# Fitting a helical minibinder to the strands of a DUF3127 protein

This site on the DUF3127 domain-containing protein from Bacteroidales poses a mixed chemical problem. Its strands display tryptophans and phenylalanines among arginines, acidic residues and small polar groups, so a binder has to cover flat, greasy rings without leaving their polar neighbours short of partners. Every structure and outcome discussed here is a computational prediction, not a measurement.

Target sequence: MELAGKVIAVLEPRGGVSKSGNEWKVQEYVIETHDQYPRRMCFDVFGADKIQQFNIQVGEELNVFFDIDAREWQGRWFNSIRAWKVERVSAAQQMPPMDAPFPPMNAAPAAPVDFAASDEKDDLPF

Starting binder, 66 residues in three helices: QSLEEEFVAVLTEYYDGDPEELKRAMDRLMREALRRGSEEAEEIIRKYFNIAWYMAEEIERRRRRQ

A model of the two together, with the target as the first chain:
């Protein structure tokens, strides 16, 4: 599956180094779509190498390639959205075709990235 | 040690280990967190559940290639 949007958040990574010296690392990101009713997708990237290679920064326009899955634990269901590839999007591709003929004039008033800089806590606007 | 640090410590300990031991350790830790019943505990479970099970699947995939 794929979704294009602007990176509005880069969350704090999580990770550790095992006794064998192997590193695990995960980082979450949020993109916001450019359509008339913007949607946000929070996704993760697993692996220090992929995180470094993807090098996702706030403000970038990306096409994110991801897998969706869900897992159950104790009667609770947890969704997973995990990226396996990203591509930088040219300006011509940032405005996907619409069902309506008018231009998408939604202000994409992403919360400033600095809100995510608090990091130690899930102190998001809501 | 914060609850989040406990989760990270367990993941780090079991990352290169037995995926079933990882799942059992995470199950135990998540059950303890649920008993607390705080919003913090609920948020930590949500953050780390997918990481833990993805990690277990990656371990299983690597073992199958050997």
């Amino acid at each position: 599956m794929e979704l294009a949007g602007k990176v509005i958040a880069v969350l704090e990574p999580r990770g550790g180094v095992s006794k064998s010296g192997n590193e695990w690392k995960v980082q979450e990101y949020v993109i916001e779509t450019h359509d008339q009713y913007p949607r946000r997708m929070c996704f993760d990237v697993f692996g220090a190498d992929k995180i470094q290679q993807f090098n996702i920064q706030v403000g970038e326009e990306l096409n994110v390639f991801f897998d969706i899955d869900a897992r159950e634990w104790q009667g609770r269901w947890f969704n997973s959205i995990r990226a396996w590839k990203v591509e930088r999007v040219s300006a011509a591709q940032q405005m996907p075709p619409m069902d309506a003929p008018f231009p998408p004039m939604n202000a994409a008033p992403a919360a400033p990235v600095d809100f995510a800089a608090s990091d130690e806590k899930d102190d998001l606007p809501f | 040690q914060s609850l989040e640090e406990e989760f990270v410590a367990v993941l780090t300990e079991y990352y290169d280990g037995d995926p079933e031991e990882l799942k059992r350790a995470m199950d135990r830790l998540m059950r303890e967190a649920l008993r607390r019943g705080s919003e913090e505990a609920e948020e930590i479970i949500r953050k780390y559940f997918n990481i833990a099970w993805y990690m277990a699947e990656e371990i299983e995939r690597r073992r199958r290639r050997q």

Helix 1 lies by the target's W24, helix 2 by its W73, and helix 3 crosses the strands carrying its R14, F46 and F78. Each mutant is made from, and compared with, the baseline, meaning the best design so far.

## Around the target's R14 and W73

Y48->Q replaces a helix 3 tyrosine that hydrogen-bonds to the target's R14 and rests against it. The result is a predicted loss. Glutamine only grazes R14, which suggests that a flexible amide is a poor substitute for a ring lying along the arginine.

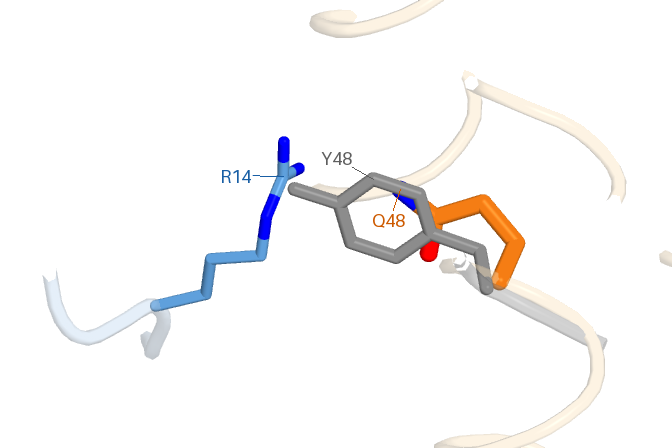
Y48->Q beside the target's R14, with the old side chain in gray, the new one in orange and target residues in blue. Here and below, any dashes link polar atoms that lie close in one sampled model; the description keeps to bonds found in a majority of the models.

D27->Y changes a helix 2 aspartate that hydrogen-bonds to the target's W73. This too gives a predicted loss. Tyrosine lies against W73, and the binder's R46 reaches the target's F78, but the hydrogen bond is gone. An acceptor for the indole NH may be worth more here than another ring.

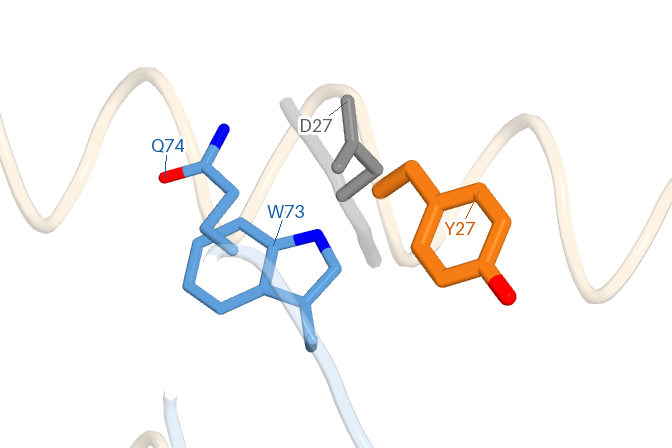
D27->Y with the target's W73 and Q74.

On helix 1, E4->M swaps out a glutamate that forms a salt bridge with the target's R14. Predicted binding is about the same. Methionine finds no lasting partner, while the binder's K47 settles against R14 and its R46 against F78. The bridge seems either dispensable or offset by these contacts.

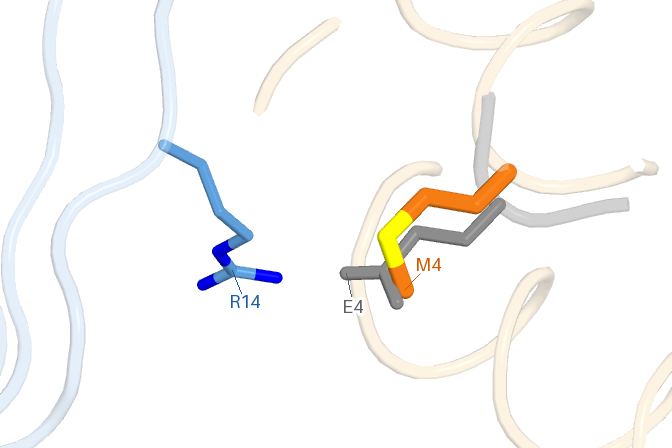
E4->M near the target's R14.

## The target's S18 to N22 turn and the helix 2 face

D16->Q and M30->Y come together. D16, in the loop after helix 1, hydrogen-bonds to the target's S18 and N22, and M30 on helix 2 touches its W73. The pair brings a predicted loss. Tyrosine keeps the W73 contact, whereas glutamine merely brushes N22. The missing hydrogen bonds are a plausible cause, though the bulk at position 30 could also matter.

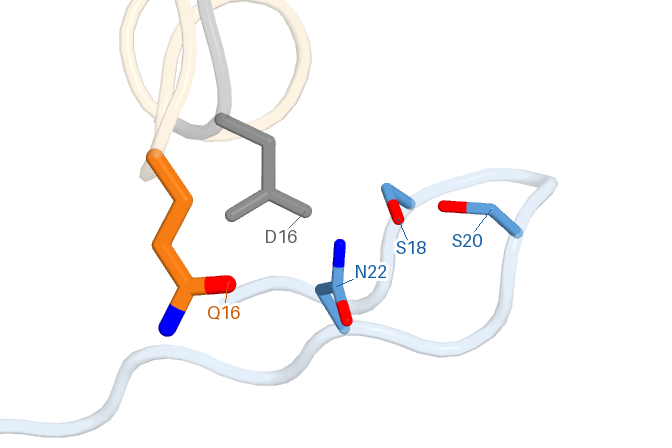
D16->Q with the target's S18, S20 and N22.

## Charged positions around the site

K47->Y replaces a helix 3 lysine whose positive charge sits close to that of the target's R14. The prediction hardly moves. Tyrosine contacts the target's R14 and E28, and the binder's F49 also reaches the target's E72. Removing the apparent repulsion is seemingly not enough for a gain.

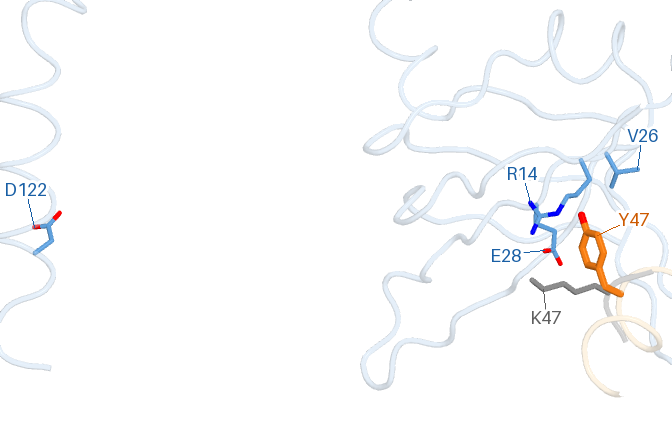
K47->Y among the target's R14, V26, E28 and D122.

The next mutant combines R31->S on helix 2 with E57->Y on helix 3. R31 leans on the target's W73, and E57 forms a salt bridge with its R71 while lying near its acidic D69. There is no clear predicted change. Serine hydrogen-bonds to the target's Q74, and tyrosine has no consistent contact. The old contacts may be minor, or the effects may cancel.

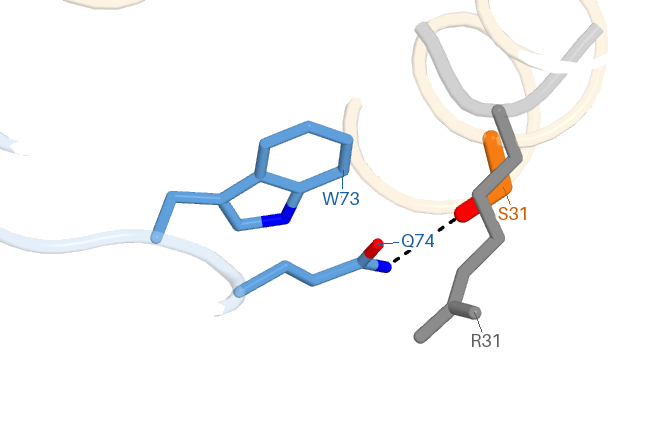
R31->S with the target's W73 and Q74.

E4->T again replaces the glutamate paired with the target's R14, and predicted binding stays level. Threonine does not engage the target, and the binder's R46 and K47 pick up the same contacts as with methionine. Two quite different replacements now suggest that this salt bridge is not essential.

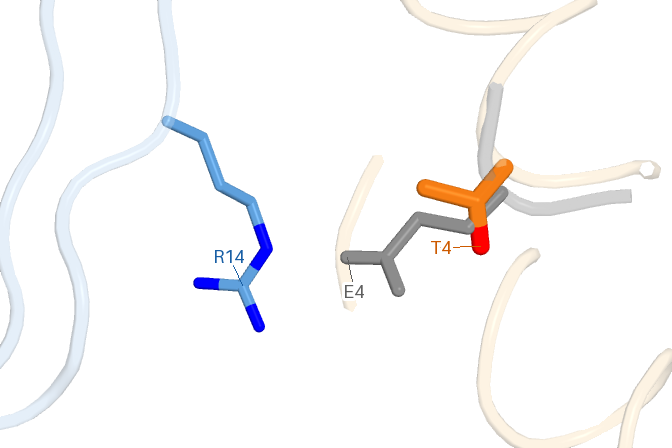
E4->T near the target's R14.

## Beside the target's W24 and W73

V8->Q is paired with M30->V. V8 on helix 1 only skims the target's G15 and W24, while M30 sits against its W73. A large predicted loss follows. Yet glutamine contacts W24 and valine still reaches W73, so the contacts do not explain it. Partly burying an amide could be costly, as could putting a β-branched residue in helix 2, but the two cannot be separated.

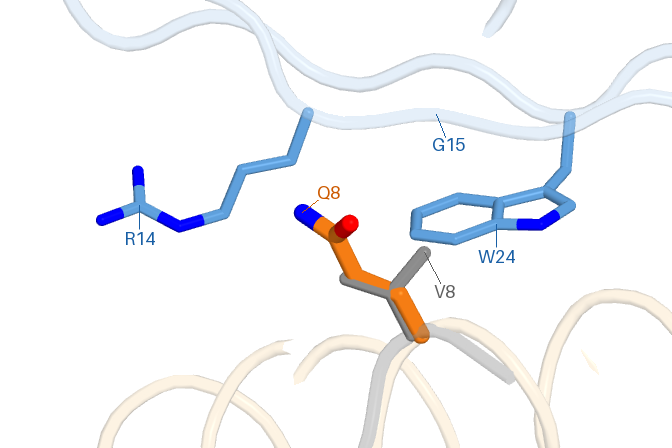
V8->Q with the target's R14, G15 and W24.

## Along helix 3

With the starting design still the baseline, K47->D reverses the charge beside the target's R14, and E57->W replaces the glutamate bridged to its R71. The prediction is essentially unchanged. Aspartate forms a salt bridge with R14 but also approaches the target's acidic E28, and tryptophan finds no stable partner. Attraction and repulsion may roughly balance.

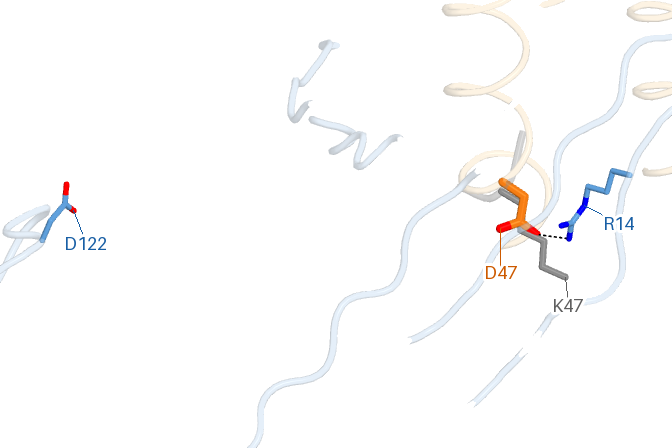
K47->D with the target's R14 and D122.

K47->R and E58->D both preserve charge. K47 lies near the target's R14, and E58, further along helix 3, has no persistent target contact. This mutant shows a predicted gain and becomes the baseline, carrying both mutations forward. Arginine lies against R14 despite the like charge, while aspartate makes no lasting contact in this model. Guanidinium groups can stack, which might distinguish arginine from tyrosine and aspartate at position 47, but neither mutation is tested alone.

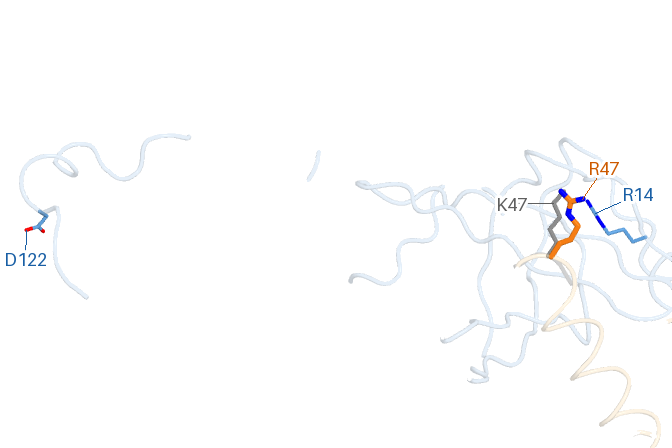
K47->R with the target's R14 and D122.

## The strand at the target's G16 and V17

T12->N changes a helix 1 threonine that rests on the target's G16 and V17 and hydrogen-bonds to its W24. The predicted gain is large, and N12 joins the baseline. Asparagine keeps those interactions and adds a hydrogen bond to the backbone of V17.

Its longer reach probably lets it satisfy a main-chain group on this strand while still engaging the tryptophan. Neighbouring shifts may contribute: the binder's V8 closes onto the target's W24, Y15 trades the target's E23 for S18, and I51 takes over from Y48 in pressing against R14.

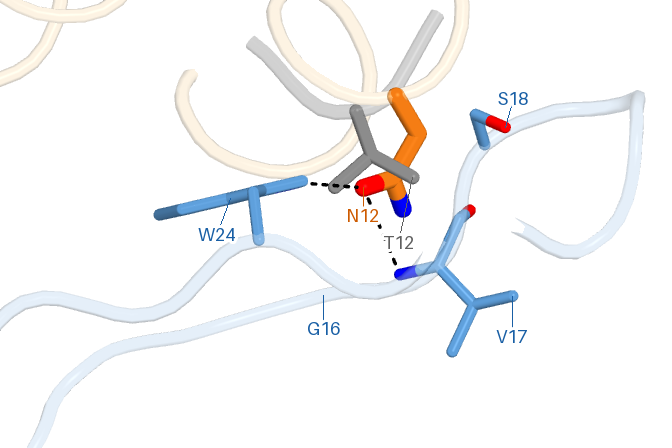
T12->N with the target's G16, V17, S18 and W24.

## The target's R71 to F78 region and the middle of helix 3

V10->I alters a helix 1 position with no regular target contact, and the accompanying E42->M replaces a helix 3 glutamate salt-bridged to the target's R76. Neither a gain nor a loss is predicted. Methionine lies along R76, so nonpolar contact may stand in for the charge pair. Isoleucine remains out of contact.

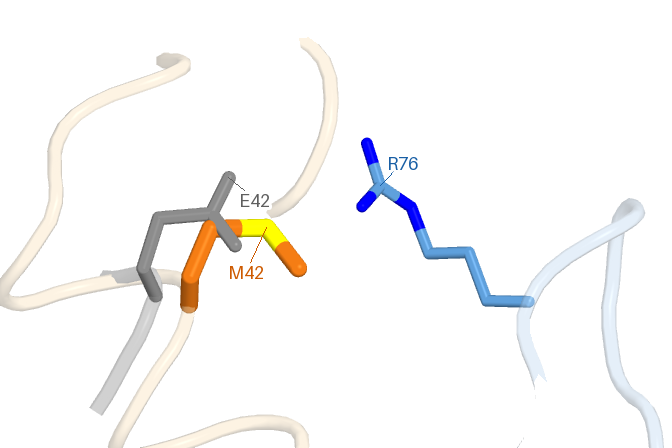
E42->M beside the target's R76.

F49->H replaces a helix 3 ring nestled among the target's R71, W73 and F78. Predicted binding holds about steady. Histidine retains only the F78 contact, while the binder's D58 forms a salt bridge with the target's R82. That bridge may compensate, or a smaller ring on F78 may suffice.

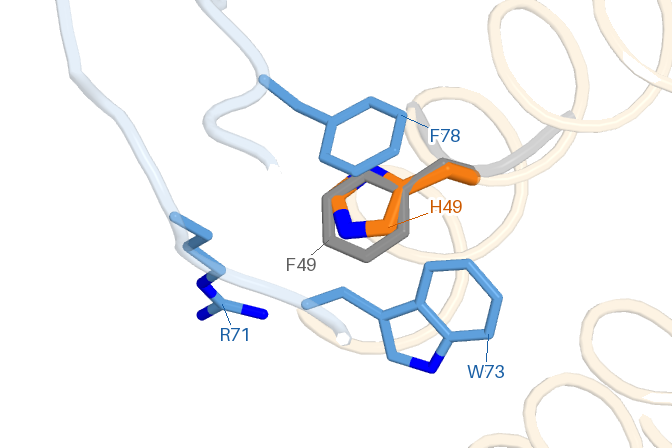
F49->H with the target's R71, W73 and F78.

A52->M enlarges a helix 3 alanine that does not engage the target, and it makes little predicted difference. Methionine does not engage it either. The binder's I51 loses the target's R14, and W53 loses D69 and A70, suggesting that those contacts carry little weight.

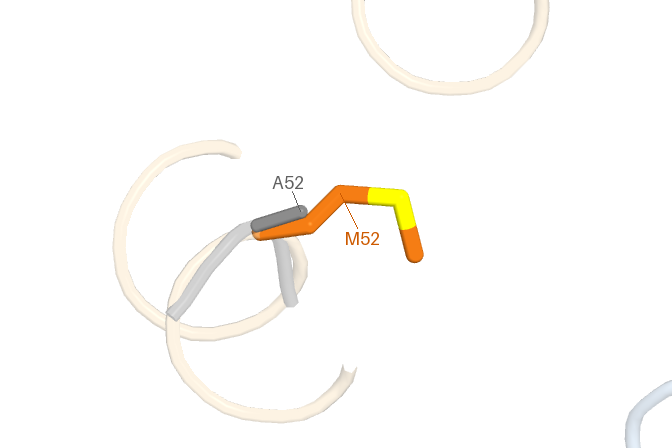
A52->M on the binder.

## Helix 1 against the target's W24

V8->I extends the valine now touching the target's W24, and E39->A trims a helix 3 glutamate with no stable target partner. The outcome is neutral in the prediction. Isoleucine keeps the W24 contact and alanine adds none, so position 8 appears to have room for one more carbon.

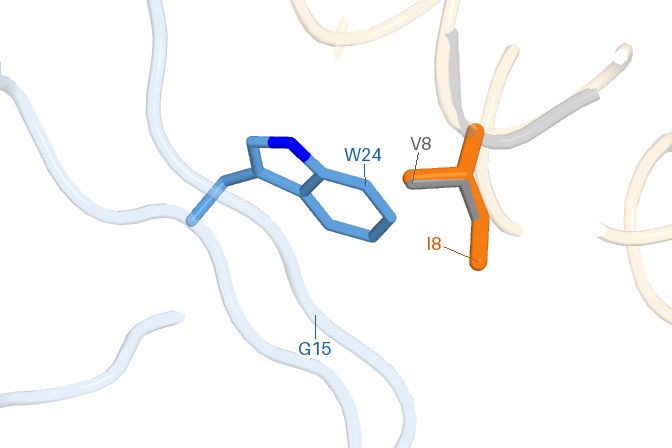
V8->I with the target's G15 and W24.

V8->Y puts an aromatic ring in place of that same valine on the target's W24. Here the model gives a predicted loss. Tyrosine still touches W24, but the binder's N12 loses contact with the target's G16, and I51 with R14. The larger side chain probably disturbs how helix 1 sits on the strand.

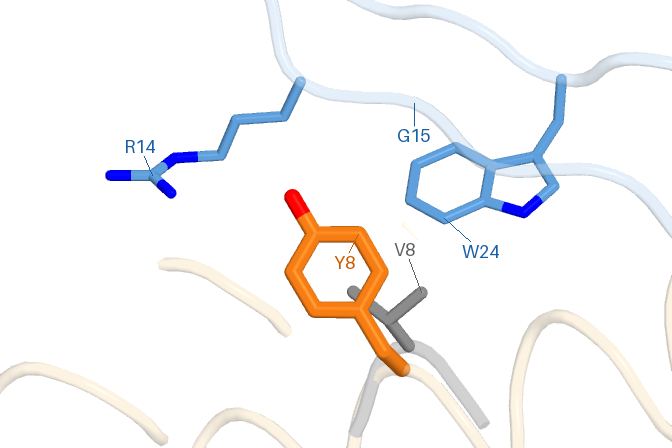
V8->Y with the target's R14, G15 and W24.

## The interface as a whole

The best design carries T12->N, K47->R and E58->D. It shows a large predicted gain over the start, and its interface is modelled with confidence.

Final sequence: QSLEEEFVAVLNEYYDGDPEELKRAMDRLMREALRRGSEEAEEIIRRYFNIAWYMAEDIERRRRRQ

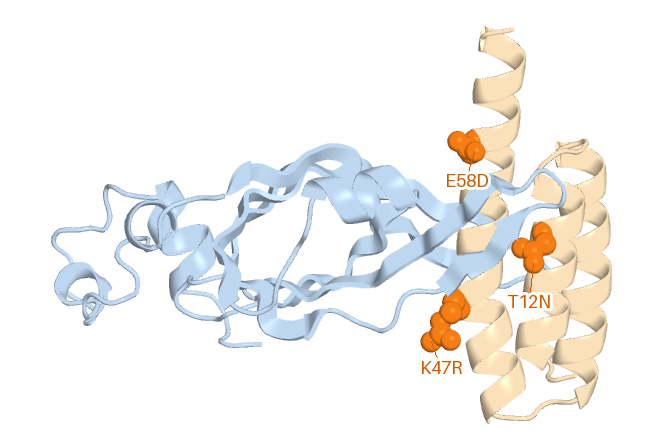
The final complex, with the target in pale blue, the binder in pale orange and the side chains that differ from the start as orange spheres.

The predictions most clearly favor asparagine at binder position 12, hydrogen-bonded to the target's V17 backbone and W24. Nearby they favor a modest aliphatic residue, valine or isoleucine, at position 8. They also support keeping D27 as an acceptor for the target's W73 and, at least in the starting design, Y48 beside its R14. D16 and M30 look worth retaining, and R47 with D58 worth adopting, although that evidence comes from double mutants.

The binder's L11, Y15, I51 and M55 cover the target's W24, I45 meets its F78, and Y54 lies on its F46. None of these is mutated, so their importance is inferred from structure alone. Binder positions 4, 31, 42, 49 and 57 tolerate the replacements tried, even where a salt bridge disappears.

Overall, the predictions favor nonpolar cover for the target's rings, bordered by short, well-placed hydrogen-bonding side chains. They argue against a bulky ring, and possibly a polar amide, at position 8, against trading the hydrogen bond at 27 for ring contact, and against relying on charge matching alone around the target's R14.